A binder for this site on a Bacillus transposase faces a mixed surface: helices carry aromatic and aliphatic side chains among acidic ones, beside a basic loop. It has to cover the greasy parts without burying charges unpartnered. All structures and outcomes here are computed, not measured.

Target sequence: MKNHIKVNGKLLQTNKKWSHLRKKQKDHISNWLRREYIQFVRTHHRKPRKYEHDEIIHEVMNQIQEREIWIPYGEVKKYYVSKIGKWFRKIEGEWERQIDNNERLKALKEK

Starting nanobody: EVQLLESGGGEVQPGGSLRLSCAASGFTISDYYMSWYRQAPGKQREWVSTIGWSGRTKYAESVKGRFTISRDNAKNTLYLQMSSLRAEDTAVYYCATIGVFGFALSPDDVDYWGQGTLVTVKP

Folding the sequences together gives this model.
Amino acid sequence: MKNHIKVNGKLLQTNKKWSHLRKKQKDHISNWLRREYIQFVRTHHRKPRKYEHDEIIHEVMNQIQEREIWIPYGEVKKYYVSKIGKWFRKIEGEWERQIDNNERLKALKEK
Amino acid sequence: EVQLLESGGGEVQPGGSLRLSCAASGFTISDYYMSWYRQAPGKQREWVSTIGWSGRTKYAESVKGRFTISRDNAKNTLYLQMSSLRAEDTAVYYCATIGVFGFALSPDDVDYWGQGTLVTVKP
Repeated sequence: MKNHIKVNGKLLQTNKKWSHLRKKQKDHISNWLRREYIQFVRTHHRKPRKYEHDEIIHEVMNQIQEREIWIPYGEVKKYYVSKIGKWFRKIEGEWERQIDNNERLKALKEK
Repeated sequence: EVQLLESGGGEVQPGGSLRLSCAASGFTISDYYMSWYRQAPGKQREWVSTIGWSGRTKYAESVKGRFTISRDNAKNTLYLQMSSLRAEDTAVYYCATIGVFGFALSPDDVDYWGQGTLVTVKP
């Protein structure tokens, strides 16, 4: 059968795309990637460098395998790269709100 | 080894201007949130300004409209352009790196400090 391989008695589609995943599977993988990205930033106080992105994705591939979800690494990486700009801006936005709130509270105390 | 070296402090008349510089080595400043803090005589260090990863900036209310934080990534250098200086701006100014999730306003959230540069606004 073209575009398939057999692994542990299951037929796996070698050309499977991100769009072929079920909504719940996409949601799980997206949340795991986002969580690992945020954890990296919390630990290192900076953006991931080029090779550190692959480390983040690798940790999530373990969770994907544990849930018996089949998706090639390249498809997960393509999705990840499409999303990190949004996660990055969300982290910045949260920081900006915290700063604004702290300055507002400080101004109230000084009155 | 991480180093932050401030320069550009000095004496200035009220209403005057100064530009502070902070040369960084041992890391790339655009990967971090970079900040200025200041400490007036007899007071605790206070946050002045921060520039984030994308170049977005925030300022303490007391300096908004008068101070401008910026950076030159090619020179790995942080700047603070100070204008309309007042007596209450007299302080030692510090360059600093902060953690994004430490939320910036406390000196306790600073990862690395520079040595400081003195700004004196004469009466």

Numbering is sequential along each chain, not an antibody scheme. Mutations are always in the binder, and each trial is compared with the template, the best design so far.

## Trial 1: R56Y and L105V

In the starting template, R56 in CDR2 forms a salt bridge with target E96, and L105 in CDR3 rests on target I99. The R56Y/L105V variant is predicted to bind far worse. No reliable pose emerges, so the lost charge pair is only a suspect.

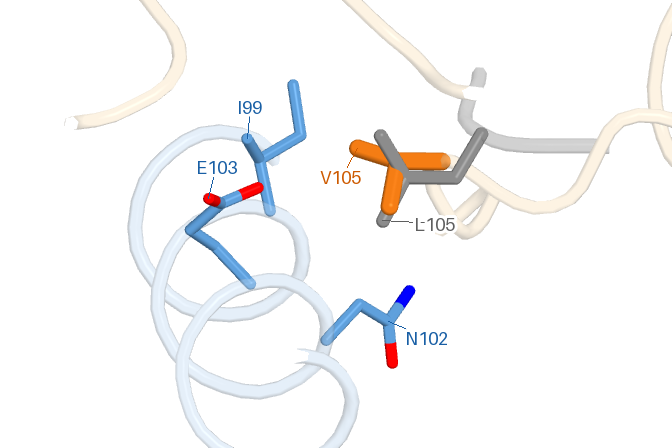
L105V near target I99, N102 and E103, with the old side chain gray, the new one orange and target residues blue. The close-ups each come from a single predicted structure, whose polar contacts are dashed; some don't hold up in repeat predictions, and the text doesn't count them.

## Trial 2: D31I and S54W

D31 in CDR1 lies against target R46, while S54 in CDR2 hydrogen-bonds to target E92. With D31I and S54W, the modelled grip loosens greatly. The complex is too uncertain to interpret, though both mutations trade small polar groups for hydrophobic bulk beside charged residues.

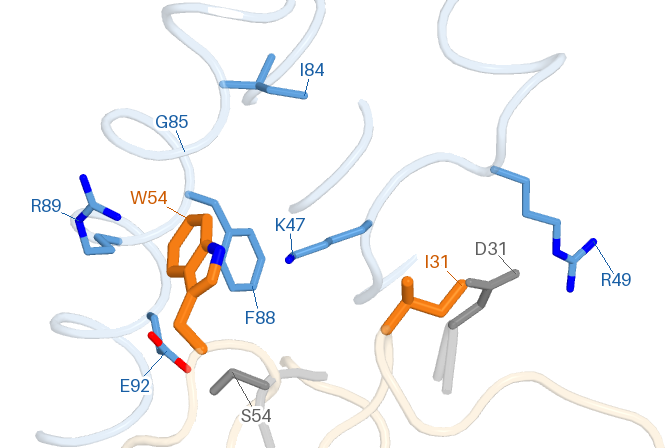
S54W and D31I with target K47, R49, F88, R89 and E92.

## Trial 3: S30E and G99S

S30 in CDR1 grazes target K47, and G99 in CDR3 hardly reaches target H45. My read on S30E with G99S is a large predicted gain in affinity, and both enter the template. E30 stays peripheral, S99 settles against target H45, and framework W47 leaves target I99. The serine's added contact is a plausible cause, but it is not tested alone.

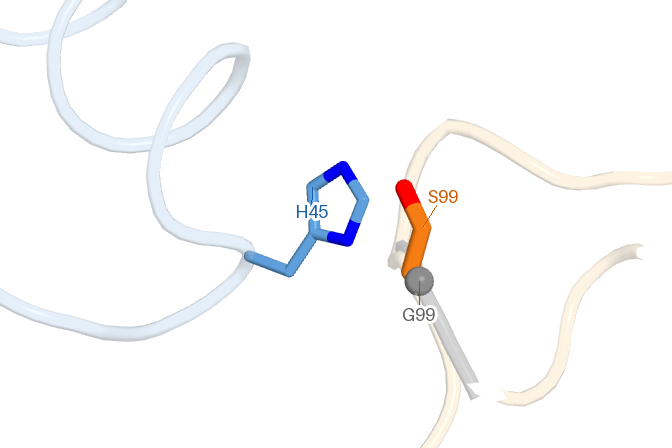
G99S beside target H45.

## Trial 4: S54R and R56K

S54 hydrogen-bonds to target E92, and R56 now pairs with target E92 and E96. The S54R/R56K variant is expected to bind worse. R54 takes over the salt bridge to target E92 but sits near target R89, while K56 merely touches target E96. Repulsion and poorer charge pairing may outweigh the new bridge.

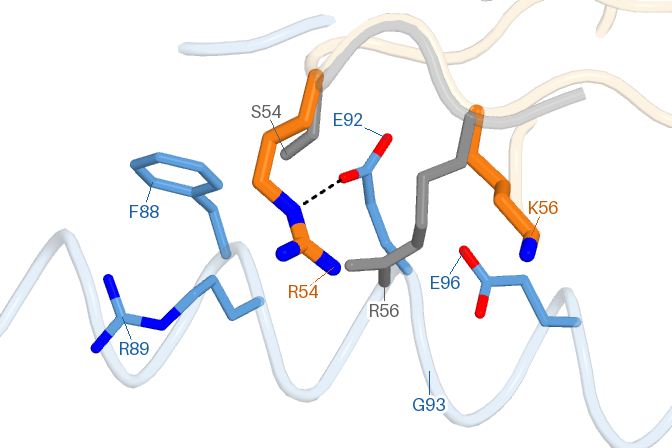
S54R and R56K with target F88, R89, E92 and E96.

## Trial 5: D31N and L105R

D31 shares a backbone hydrogen bond with target K47, and L105 contacts target I99. Altered by D31N and L105R, the binder has a much looser predicted grip. It finds no convincing placement; removing an acid near the basic loop or putting a charge by an isoleucine could each be costly.

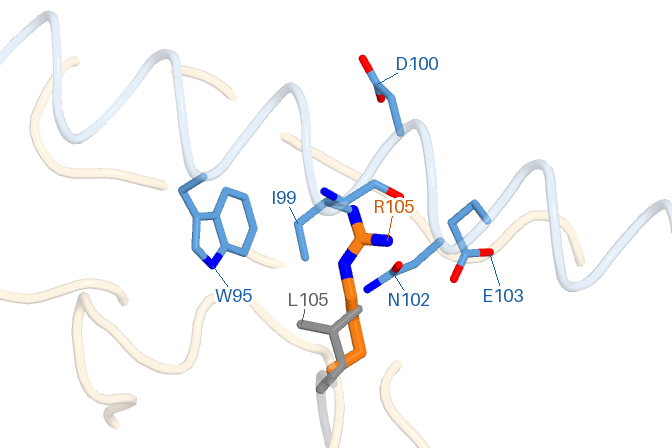
L105R laid onto the earlier design's pose, near target W95, I99 and E103.

## Trial 6: F103M and D111Y

In CDR3, F103 lies on target W95 and Q98, and D111 hydrogen-bonds to target H45. I read F103M with D111Y as a large loss in computed affinity. M103 makes no lasting contact. Y111 keeps a hydrogen bond to target H45, but binder S99 loses that histidine, perhaps crowded out by the tyrosine.

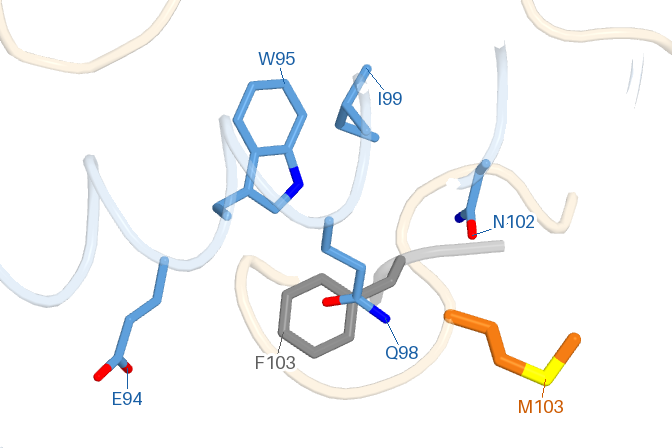
F103M near target W95, Q98 and N102.

## Trial 7: E30R and Y33R

In CDR1, E30 brushes target K47, and Y33 sits against target E92 and W95. The E30R/Y33R variant binds far worse in the prediction. Without a trustworthy pose, I can only suggest that arginine replaces the ring poorly, or that extra positive charge opposes the basic loop.

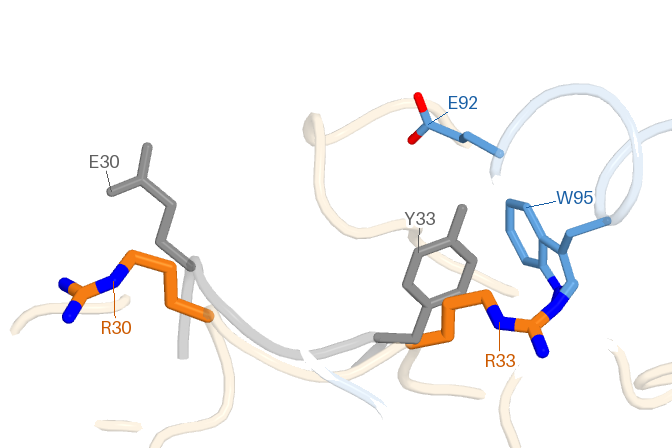
Y33R and E30R, with target E92 and W95.

## Trial 8: W53V and F103N

W53 in CDR2 spans target V41, R46, K47, F88, I91 and E92, while F103 covers target W95 and Q98. W53V and F103N sharply weaken the modelled hold. V53 reaches only target K47 and F88, and N103 scarcely engages. Valine probably cannot fill the indole's space, though either mutation may contribute.

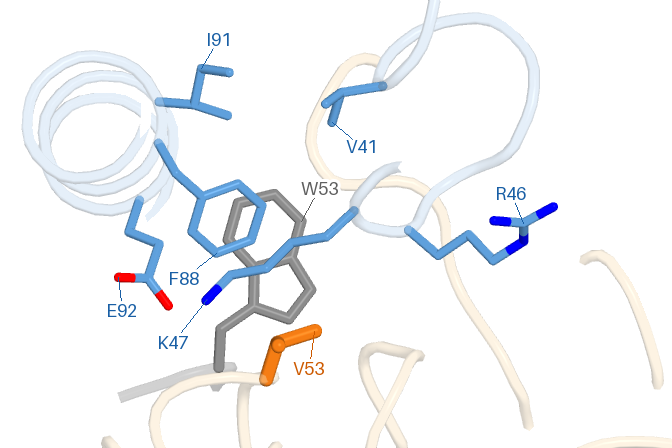
W53V among target V41, R46, K47, F88, I91 and E92.

## Trial 9: Y33F and G52L

Y33 contacts target E92 and W95, while G52 in CDR2 just reaches target E92. My read on Y33F with G52L is a predicted gain in affinity, and both join the template. F33 preserves the ring's contacts, and L52 lies across target E92, W95 and E96. Leucine seems to fill vacant space; even glutamates offer methylene groups for packing.

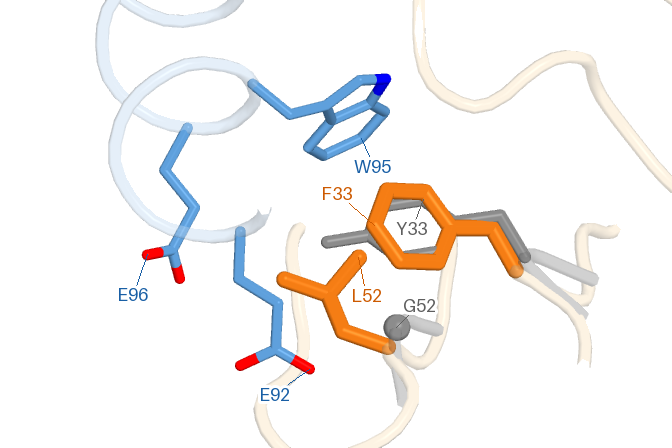
Y33F and G52L with target E92, W95 and E96.

## Trial 10: F33V and L105V

F33 meets target E92 and W95, and L105 now touches target W95 and I99. The F33V/L105V variant is predicted to bind much worse. V33 retains only target W95, and V105 only target I99. Binder D31 and W53 also lose contacts with the basic loop, suggesting that the disturbance spreads.

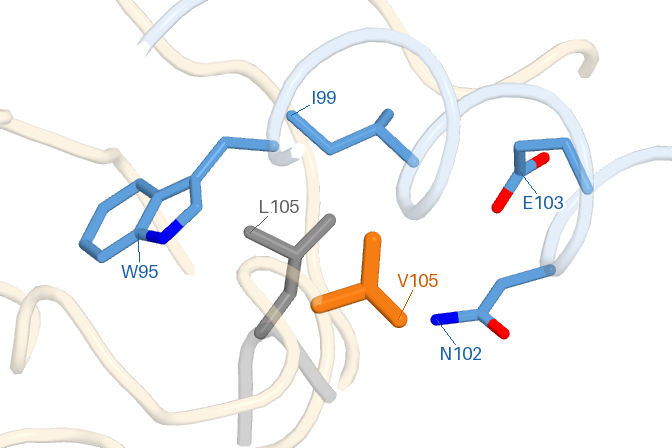
L105V near target W95, I99, N102 and E103.

## Trial 11: Y32E and I98H

Y32 in CDR1 leans on target R46, and I98 in CDR3 on target W95. Y32E and I98H loosen the computed grip. H98 still meets the tryptophan, but E32 hardly engages the arginine, and binder F103 loses its contacts. Opposite charge alone may not replace a ring lying against arginine.

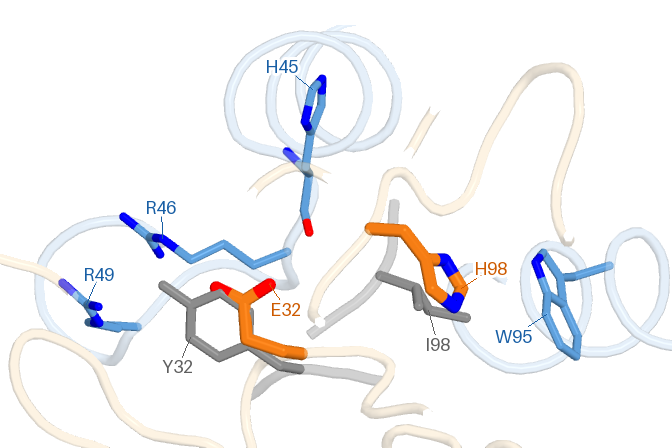
I98H and Y32E with target H45, R46, R49 and W95.

## Trial 12: F103P and A104P

F103 contacts target W95, Q98 and N102, while its neighbour A104 skims target N102. For F103P with A104P, I read no real difference in predicted affinity, so the template stays. P103 disengages, but P104 reaches target I99 and binder L105 gains target N102, which may compensate.

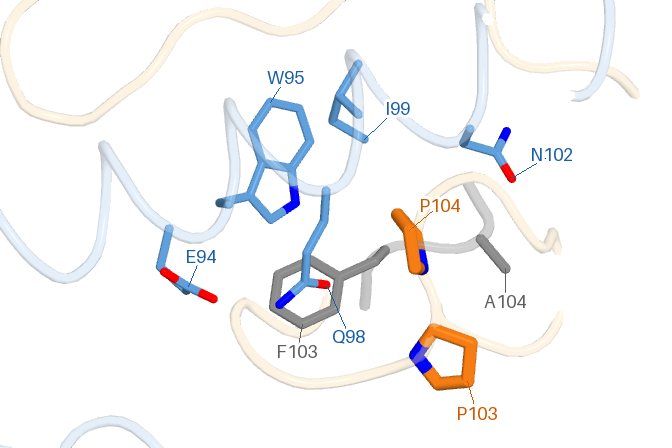
F103P and A104P near target W95, Q98, I99 and N102.

## Trial 13: L52I and V100D

L52 covers target E92, W95 and E96, and V100 in CDR3 nestles against target V41 and H45. The L52I/V100D variant is expected to bind far worse. I52 keeps the same partners, whereas D100 only grazes target H45. I suspect the cost of placing a carboxylate on a partly nonpolar patch.

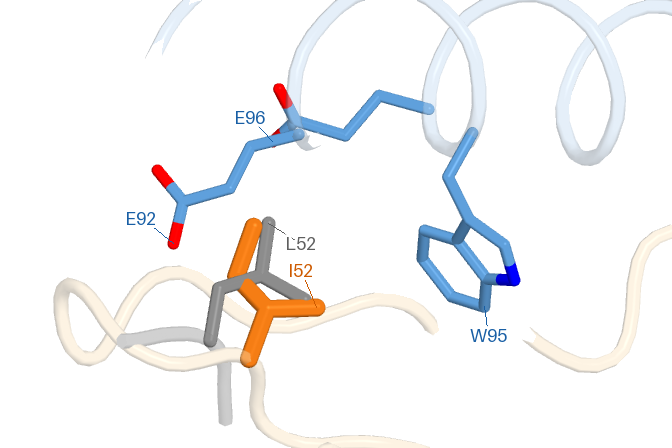
L52I against target E92, W95 and E96.

## Trial 14: F101S and G102V

In CDR3, F101 rests on target V41 and R42, and G102 lightly touches target W95. With F101S and G102V, the predicted hold weakens. S101 has no stable partner, V102 only brushes target Q98, and binder F103 leaves target W95. Both the missing ring and a less flexible backbone could matter.

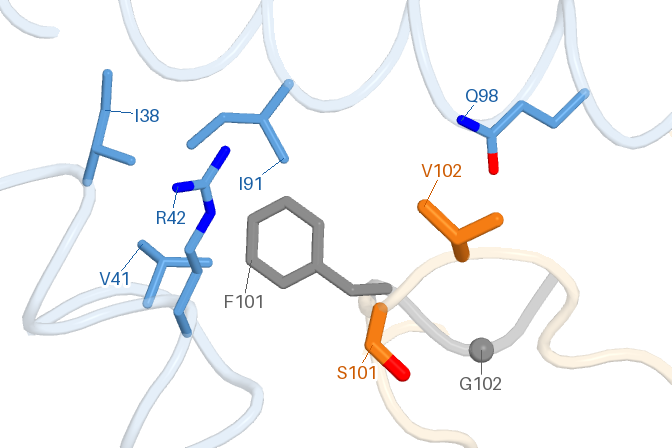
F101S and G102V with target I38, V41, R42, I91 and Q98.

## Trial 15: E30S and L105G

E30 remains at the fringe of target K47, and L105 lies on target W95 and I99. My read on E30S with L105G is a gain in modelled affinity, and both are carried forward. Neither new residue makes much contact, and binder F103 loses some. However, binder D31 gains a salt bridge to target K47, and framework W47 reaches target W95. Glycine may let CDR3 resettle in a way valine or arginine would not, though its effect is not isolated.

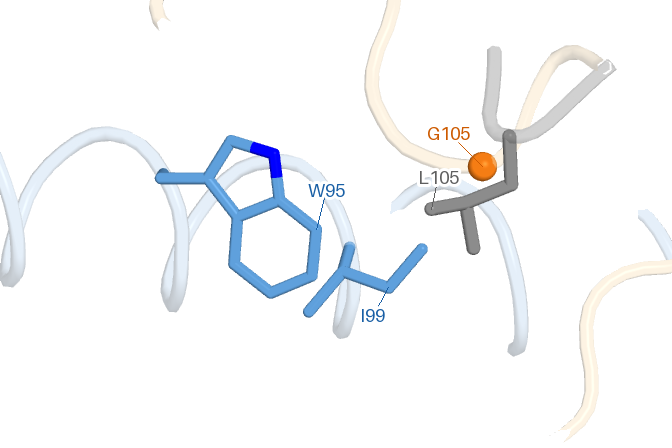
L105G near target W95 and I99.

## Trial 16: Y32Q and F101Q

Y32 contacts target R46, and F101 now sits among target I38, V41, R42 and I91. The Y32Q/F101Q variant is predicted to bind worse. Q32 makes only glancing contact, and Q101 leaves the hydrophobic patch to hydrogen-bond with target H45. That bond apparently does not repay the lost aromatic packing.

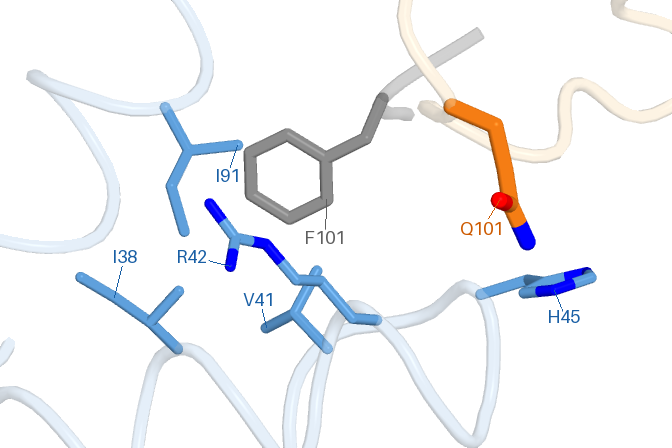
F101Q with target I38, V41, R42, H45 and I91.

## What the target wants

The best design is the template from trial 15, predicted to bind far better than the start. It carries Y33F, G52L, G99S and L105G, with position 30 back to serine.

Final sequence: EVQLLESGGGEVQPGGSLRLSCAASGFTISDYFMSWYRQAPGKQREWVSTILWSGRTKYAESVKGRFTISRDNAKNTLYLQMSSLRAEDTAVYYCATISVFGFAGSPDDVDYWGQGTLVTVKP

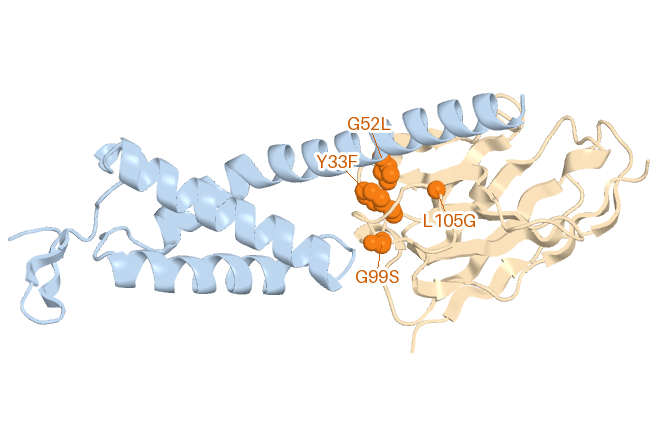
The final complex, with the target pale blue, the binder pale orange and side chains that differ from the start as orange spheres.

The predictions favor a hydrophobic cluster around target W95, including an aromatic ring at binder position 33, leucine at 52, and binder W47, I98 and A104. They also favor large rings at binder 53 and 101 over target V41 and I91, and tyrosine at 32 against target R46. Target H45 is best served by binder S99, V100 and D111.

Around this core, the preferred polar partners are binder D31 for target K47 and R49, S54 for target E92, R56 for target E96, and K58 for target D100. Binder positions 103 and 105 need not be bulky: proline at 103 is tolerated alongside proline at 104, and the best design has glycine at 105.

Since mutations come in pairs, individual blame remains an inference. Still, the predictions argue against giving up the rings at binder 32, 33, 53 and 101, placing bulk at 54, or putting an acid at 100.